Student: What stands out at this site on ATP synthase subunit delta from Lactobacillales?

Tutor: A helical alanine, so small that several binder side chains crowd around it. Every structure and binding effect here is computed, with nothing measured.

Student: The target is MRLTKQYVYALLASIPADSSIDVWFQLQELTQILKQSDQYVHALDVKAESFQNLRTILNGQFDAMVINFLEVITEEGMLHRLETITEDYYLILVEENILFDVQVYSANPLGEQIKNQIESLIYNRWGENSMIHYQINKNLIGGIRLEVNGAVIDTTFRSRIDQIIREVQHGSKK

The starting minibinder is MSRLERVKRRFQEAIEELEEIVGEDDDEVLDLMAQMFIALIAARISGGVSEEILEGREEIQRRAEEAIERKRR

Structure prediction before any mutation:
Amino acid sequence: MRLTKQYVYALLASIPADSSIDVWFQLQELTQILKQSDQYVHALDVKAESFQNLRTILNGQFDAMVINFLEVITEEGMLHRLETITEDYYLILVEENILFDVQVYSANPLGEQIKNQIESLIYNRWGENSMIHYQINKNLIGGIRLEVNGAVIDTTFRSRIDQIIREVQHGSKK
Amino acid sequence: MSRLERVKRRFQEAIEELEEIVGEDDDEVLDLMAQMFIALIAARISGGVSEEILEGREEIQRRAEEAIERKRR
Repeated sequence: MRLTKQYVYALLASIPADSSIDVWFQLQELTQILKQSDQYVHALDVKAESFQNLRTILNGQFDAMVINFLEVITEEGMLHRLETITEDYYLILVEENILFDVQVYSANPLGEQIKNQIESLIYNRWGENSMIHYQINKNLIGGIRLEVNGAVIDTTFRSRIDQIIREVQHGSKK
Repeated sequence: MSRLERVKRRFQEAIEELEEIVGEDDDEVLDLMAQMFIALIAARISGGVSEEILEGREEIQRRAEEAIERKRR
């Protein structure tokens, strides 16, 4: 296991599971902020600059656990690797199925009643950490295509969603 | 030297000793190394060196020492 991934697993073990998406956004923001300041990052990594000055600036704007994480990786001389660590964080969320990026493709827009039923099935299978996106793909021959974390989903689950769509679009059998 | 730095040194020493006995590629070695590192970093993130955090790292180190004893038999 790569060292940068071990830092990510440590961070994930330190935060509630339902915070992992918010922490992802915070890491992205910190990566962008610190990319503009390579000399400052280096000074922190070699202990020429005190991390407590950075902590004072970040307090109140970022979670305490995220700031603690920055301090820990800075003590290890790894703050300059924050962009790579942030990329590995995203990959691990996907690999560990902590965050589910659910893409629902249909040829036509779906009504709210259909969306609610589909979302219930998705949340029941993958939990509340599911980010559900609806996309129109007029090239679909029919029905719906479901992709979770870039993979086409089990045909059995997709067939259940297609059945819901048919039932709602056609009402009861009549 | 801070308490965290002393724990990091002990962690490194335990890993090096275990690797000499069982080799770097042993599955138990790799798992213990990853667990010890992850636990050390997680404990630091969560609030520095609390009693609960120290106990968790000491348990992983104790498991490594038990593995050393099994392998030396």

How do they meet?

Tutor: Through the binder's second helix. Its Ile38, Ile41, Ala42 and Ile45 surround that target alanine, Ala10, with binder Phe37 and Arg44 on the flanks.

Student: How would you describe the impact of V7I, E55R and R57M? These positions, in the binder's first and third helices, make no steady target contact.

Tutor: Positive, the predictions say, so all three carry forward. The new residues make no steady contact either, leaving the gain unexplained.

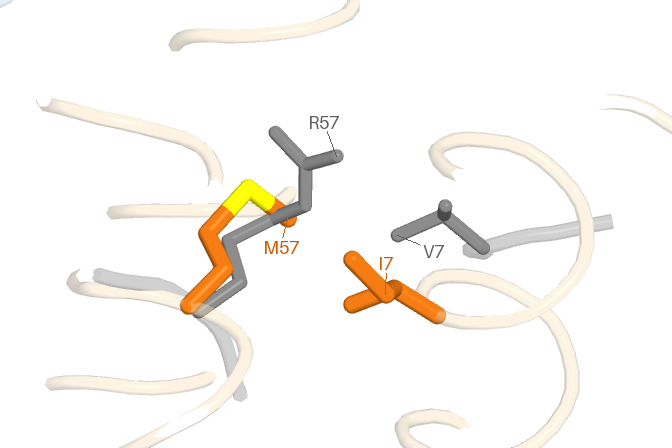
V7I and R57M, with no target residue near enough to draw; close-ups show old side chains gray, new ones orange and target residues blue. The close-ups each come from a single predicted structure, whose polar contacts are dashed; a bond that most other predictions lack is treated as absent in the text.

Student: Would I38M, I41K and I53L be a gain or a loss? Ile38 rests against target Gln6, Tyr9 and Ala10, Ile41 against Tyr7, Ala10 and Val72, and Ile53 grazes Ala13.

Tutor: A large predicted loss against the best design so far, and no reliable binding arrangement emerges. Burying lysine's charge in a hydrophobic patch could be costly, but no mutation is isolated.

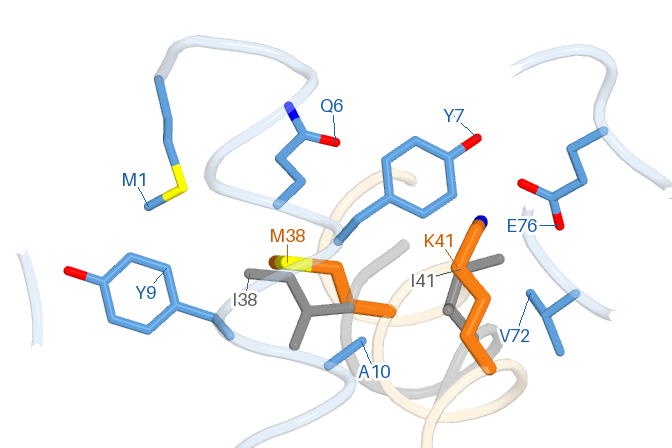
I41K and I38M beside target Gln6, Tyr7, Tyr9, Ala10 and Val72.

Student: Does F37A strengthen, weaken or preserve binding? Phe37 lies against target Leu3, Gln6 and Tyr7.

Tutor: Weakens, by this computed estimate. The binder sits differently, with Ala37 against target Gly143 and Ile144. The ring probably helps hold this design in its original position.

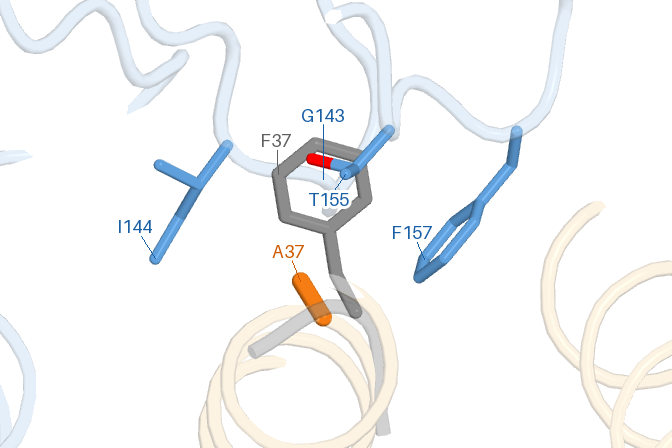
F37A near target Gly143 and Ile144, with the old binder laid onto the new pose.

Student: Tighter or looser after A42V? Ala42 touches target Ala10, and its backbone hydrogen-bonds to target Ser14.

Tutor: Much looser, as modelled, with no dependable placement. The helices probably approach too closely here to accommodate valine's branched side chain.

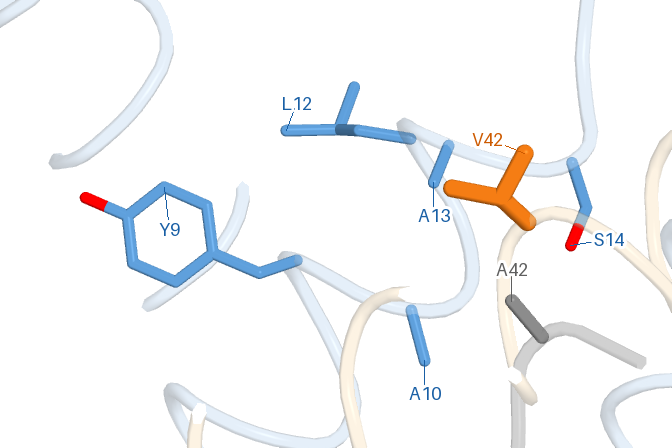
A42V laid onto the earlier pose, beside target Ala10, Ala13 and Ser14.

Student: Does A14L make the binder stick better? Ala14, in its first helix, has no lasting target contact.

Tutor: Yes, predicted binding improves, and the mutation is kept. Leu14 also stays off the target, so any benefit may come from packing within the binder.

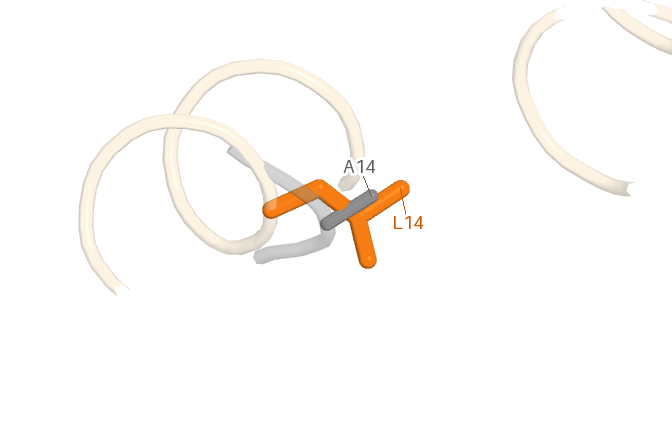
A14L, with no target residue close enough to draw.

Student: How would F37E change the interaction? It replaces the ring lying on target Leu3, Gln6 and Tyr7.

Tutor: It is expected to weaken it greatly. Glu37 only brushes Gln6, and binder Ile41 loses target Val72, although binder Ile38 gains target Met1. A negative charge may be unwelcome beside Leu3 and Tyr7.

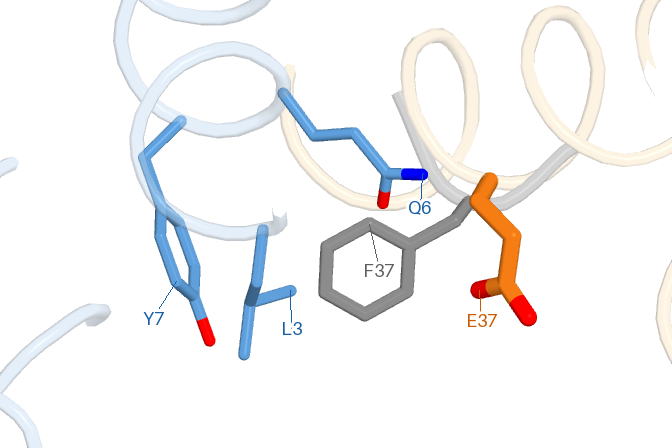
F37E beside target Leu3, Gln6 and Tyr7.

Student: What is the impact of I38L, A42V and R44K? The first two positions flank target Ala10; Arg44 leans on target Val72 and Glu76 and now forms salt bridges with both Glu75 and Glu76.

Tutor: Strongly negative, by prediction, leaving the binder without a trustworthy placement. A42V was damaging alone, so this says little about whether lysine can replace arginine.

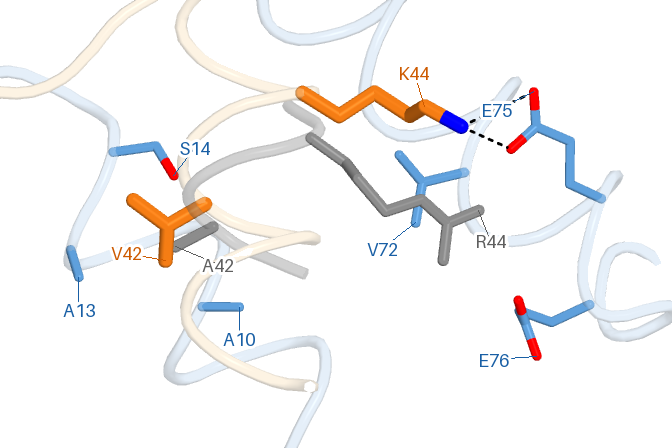
R44K and A42V near target Ala10, Ser14, Val72, Glu75 and Glu76.

Student: Gain or loss from F37D, I38L and A42F? Between them, the old residues cover target Leu3, Gln6, Tyr7, Tyr9, Ala10 and Ser14.

Tutor: A large computed loss, with no convincing complex. Aspartate brings a charge like Glu37's, and phenylalanine probably crowds position 42, but their effects cannot be separated.

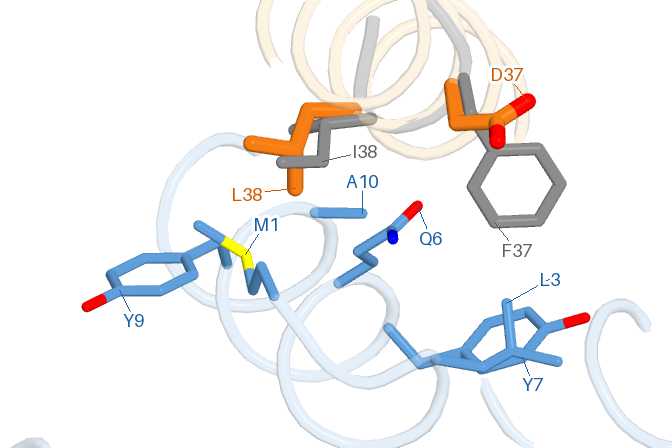
F37D and I38L laid onto the earlier pose, near target Leu3, Gln6, Tyr7, Tyr9 and Ala10.

Student: What is your estimate for I38L, A42D and R44N? This step changes two neighbours of target Ala10 and the arginine paired with target Glu75 and Glu76.

Tutor: Predicted binding weakens sharply, and the binder's position is uncertain. Asparagine cannot form salt bridges, and aspartate puts charge in a tight spot; any of the three mutations could contribute.

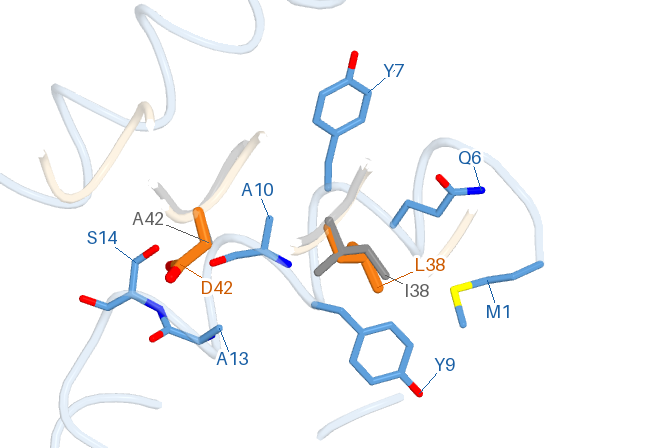
I38L and A42D laid onto the earlier pose, near target Gln6, Tyr9, Ala10 and Ser14.

Student: Tighter or looser with I38L alone, where isoleucine meets target Gln6, Tyr9 and Ala10?

Tutor: Far looser, in the prediction, with no secure fit. Leucine is equally large and similarly hydrophobic but branches farther from the backbone, so shape probably matters. This mutation could itself account for the losses in the combinations containing it.

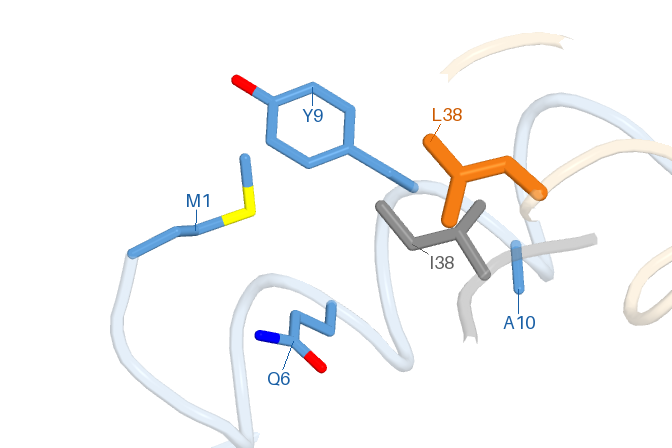
I38L beside target Met1, Gln6, Tyr9 and Ala10.

Student: Do F37Y, I38R, I41V and I45D improve binding? The first three positions cover the patch around target Gln6, Tyr7 and Ala10. Ile45 nestles among target Ala10, Leu11, Ser14, Phe69 and Val72, with a backbone hydrogen bond to Asn68.

Tutor: No, modelled binding gets much worse, and no credible arrangement remains. Charges at 38 and 45 plausibly spoil the hydrophobic packing, so the milder F37Y and I41V cannot be judged.

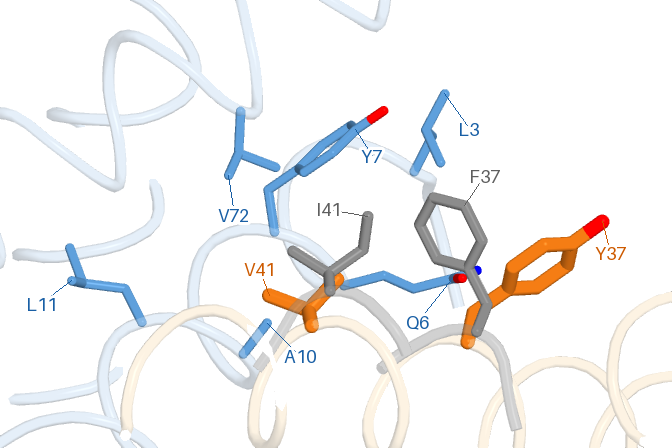
F37Y and I41V laid onto the earlier pose, near target Leu3, Tyr7, Ala10 and Val72.

Student: How would Q61E change things? Gln61 sits in the binder's third helix, without steady target contact.

Tutor: It would strengthen predicted binding, so it joins the best design so far. Glu61 stays off the target too, and the contacts offer no explanation.

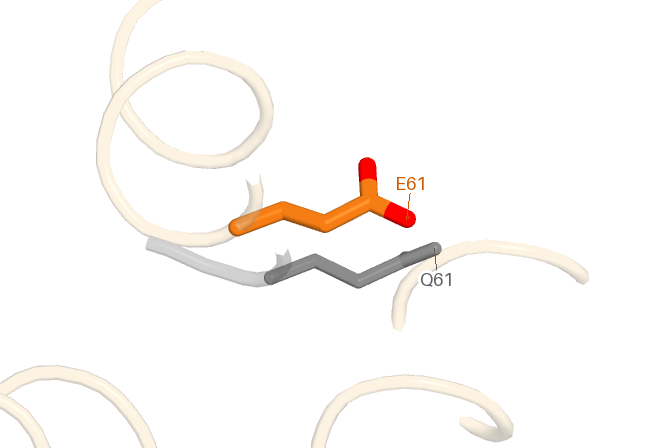
Q61E, with no target residue within drawing range.

Student: And the impact of V49P, at a binder loop position with no consistent target contact?

Tutor: Negligible, according to the prediction, so it is not adopted. Pro49 also stays clear, and the loop apparently tolerates its rigidity.

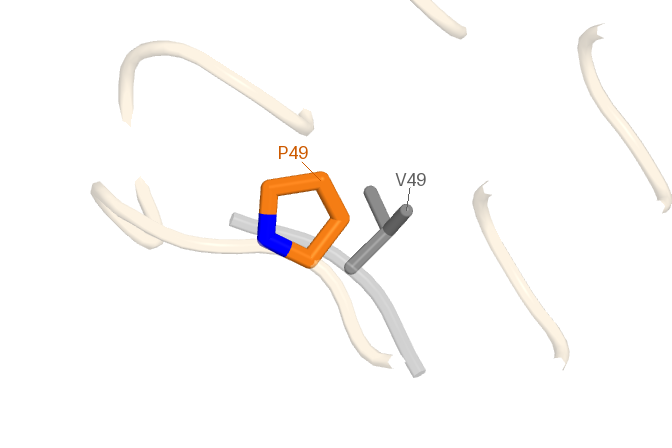
V49P, with no target residue near enough to show.

Student: Would I41F be a gain or a loss? Ile41 fits against target Tyr7, Ala10 and Val72.

Tutor: A large predicted loss, with no well-defined complex. The ring is hydrophobic, but probably too bulky for the space.

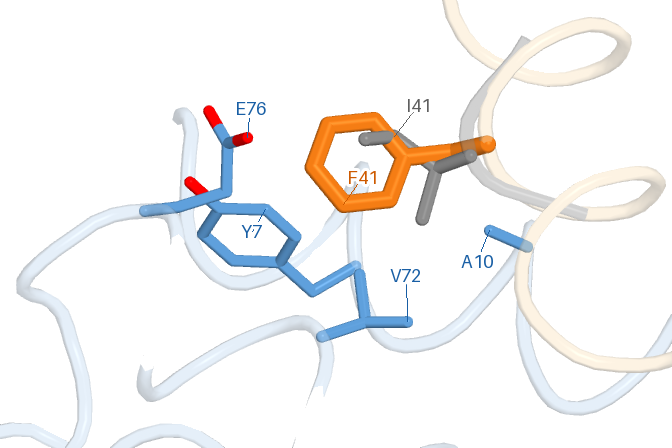
I41F beside target Tyr7, Ala10, Val72 and Glu76.

Student: Do F37N, A39G, V49P and I53L strengthen, weaken or preserve binding? Phe37 contacts target Leu3, Gln6 and Tyr7; the others currently make no steady contact.

Tutor: They strengthen it, by this computed estimate, and all are kept. Asn37 grazes target Gln6 and Leu53 grazes target Ala13, while Gly39 and Pro49 stay clear. Binder Ile38 gains target Met1, and binder Ile41 loses target Val72. F37E caused similar shifts yet fared badly, so contacts do not explain this. Asparagine's neutrality may matter, but no single mutation can take the credit.

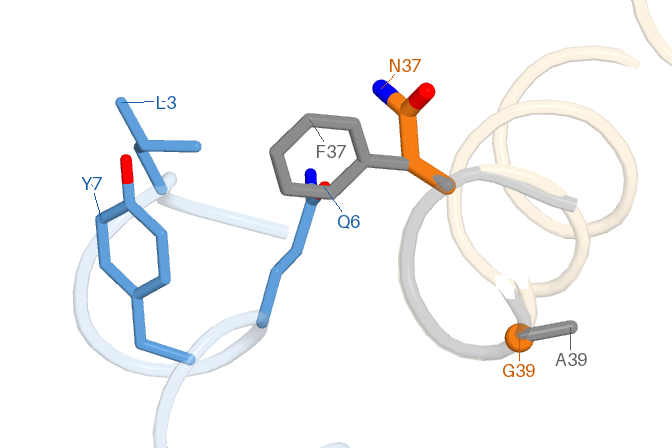
F37N and A39G near target Leu3, Gln6 and Tyr7.

Student: Which design is best overall?

Tutor: That one, predicted to bind far better than the start, with a confidently modelled interface. It carries V7I, A14L, F37N, A39G, V49P, I53L, E55R, R57M and Q61E: MSRLERIKRRFQELIEELEEIVGEDDDEVLDLMAQMNIGLIAARISGGPSEELLRGMEEIERRAEEAIERKRR

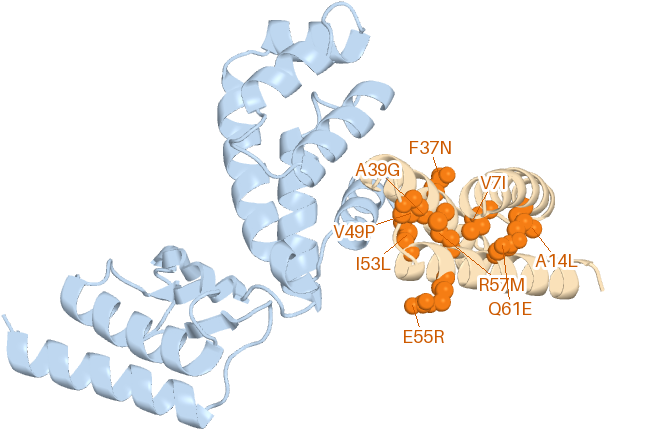
The final complex, with the target pale blue, the binder pale orange and side chains that differ from the start as orange spheres.

Student: So what does this target want from a binder?

Tutor: The predictions favor a closely fitted hydrophobic helix face around target Ala10. That means isoleucine at binder 38, against target Met1, Gln6 and Tyr9; isoleucine at 41, against target Tyr7; and a small alanine at 42, its backbone bonded to target Ser14. Binder Ile45 reaches target Leu11, Phe69 and Val72, and binder Arg44 pairs with target Glu75 and Glu76, though neither was changed alone.

Position 37 accepts phenylalanine, or asparagine alongside its companion mutations, while alanine and glutamate fare poorly. The predicted gains mostly involve positions outside this face. Within it, the predictions argue against leucine at 38, extra bulk at 41 or 42 and, more tentatively, buried charge.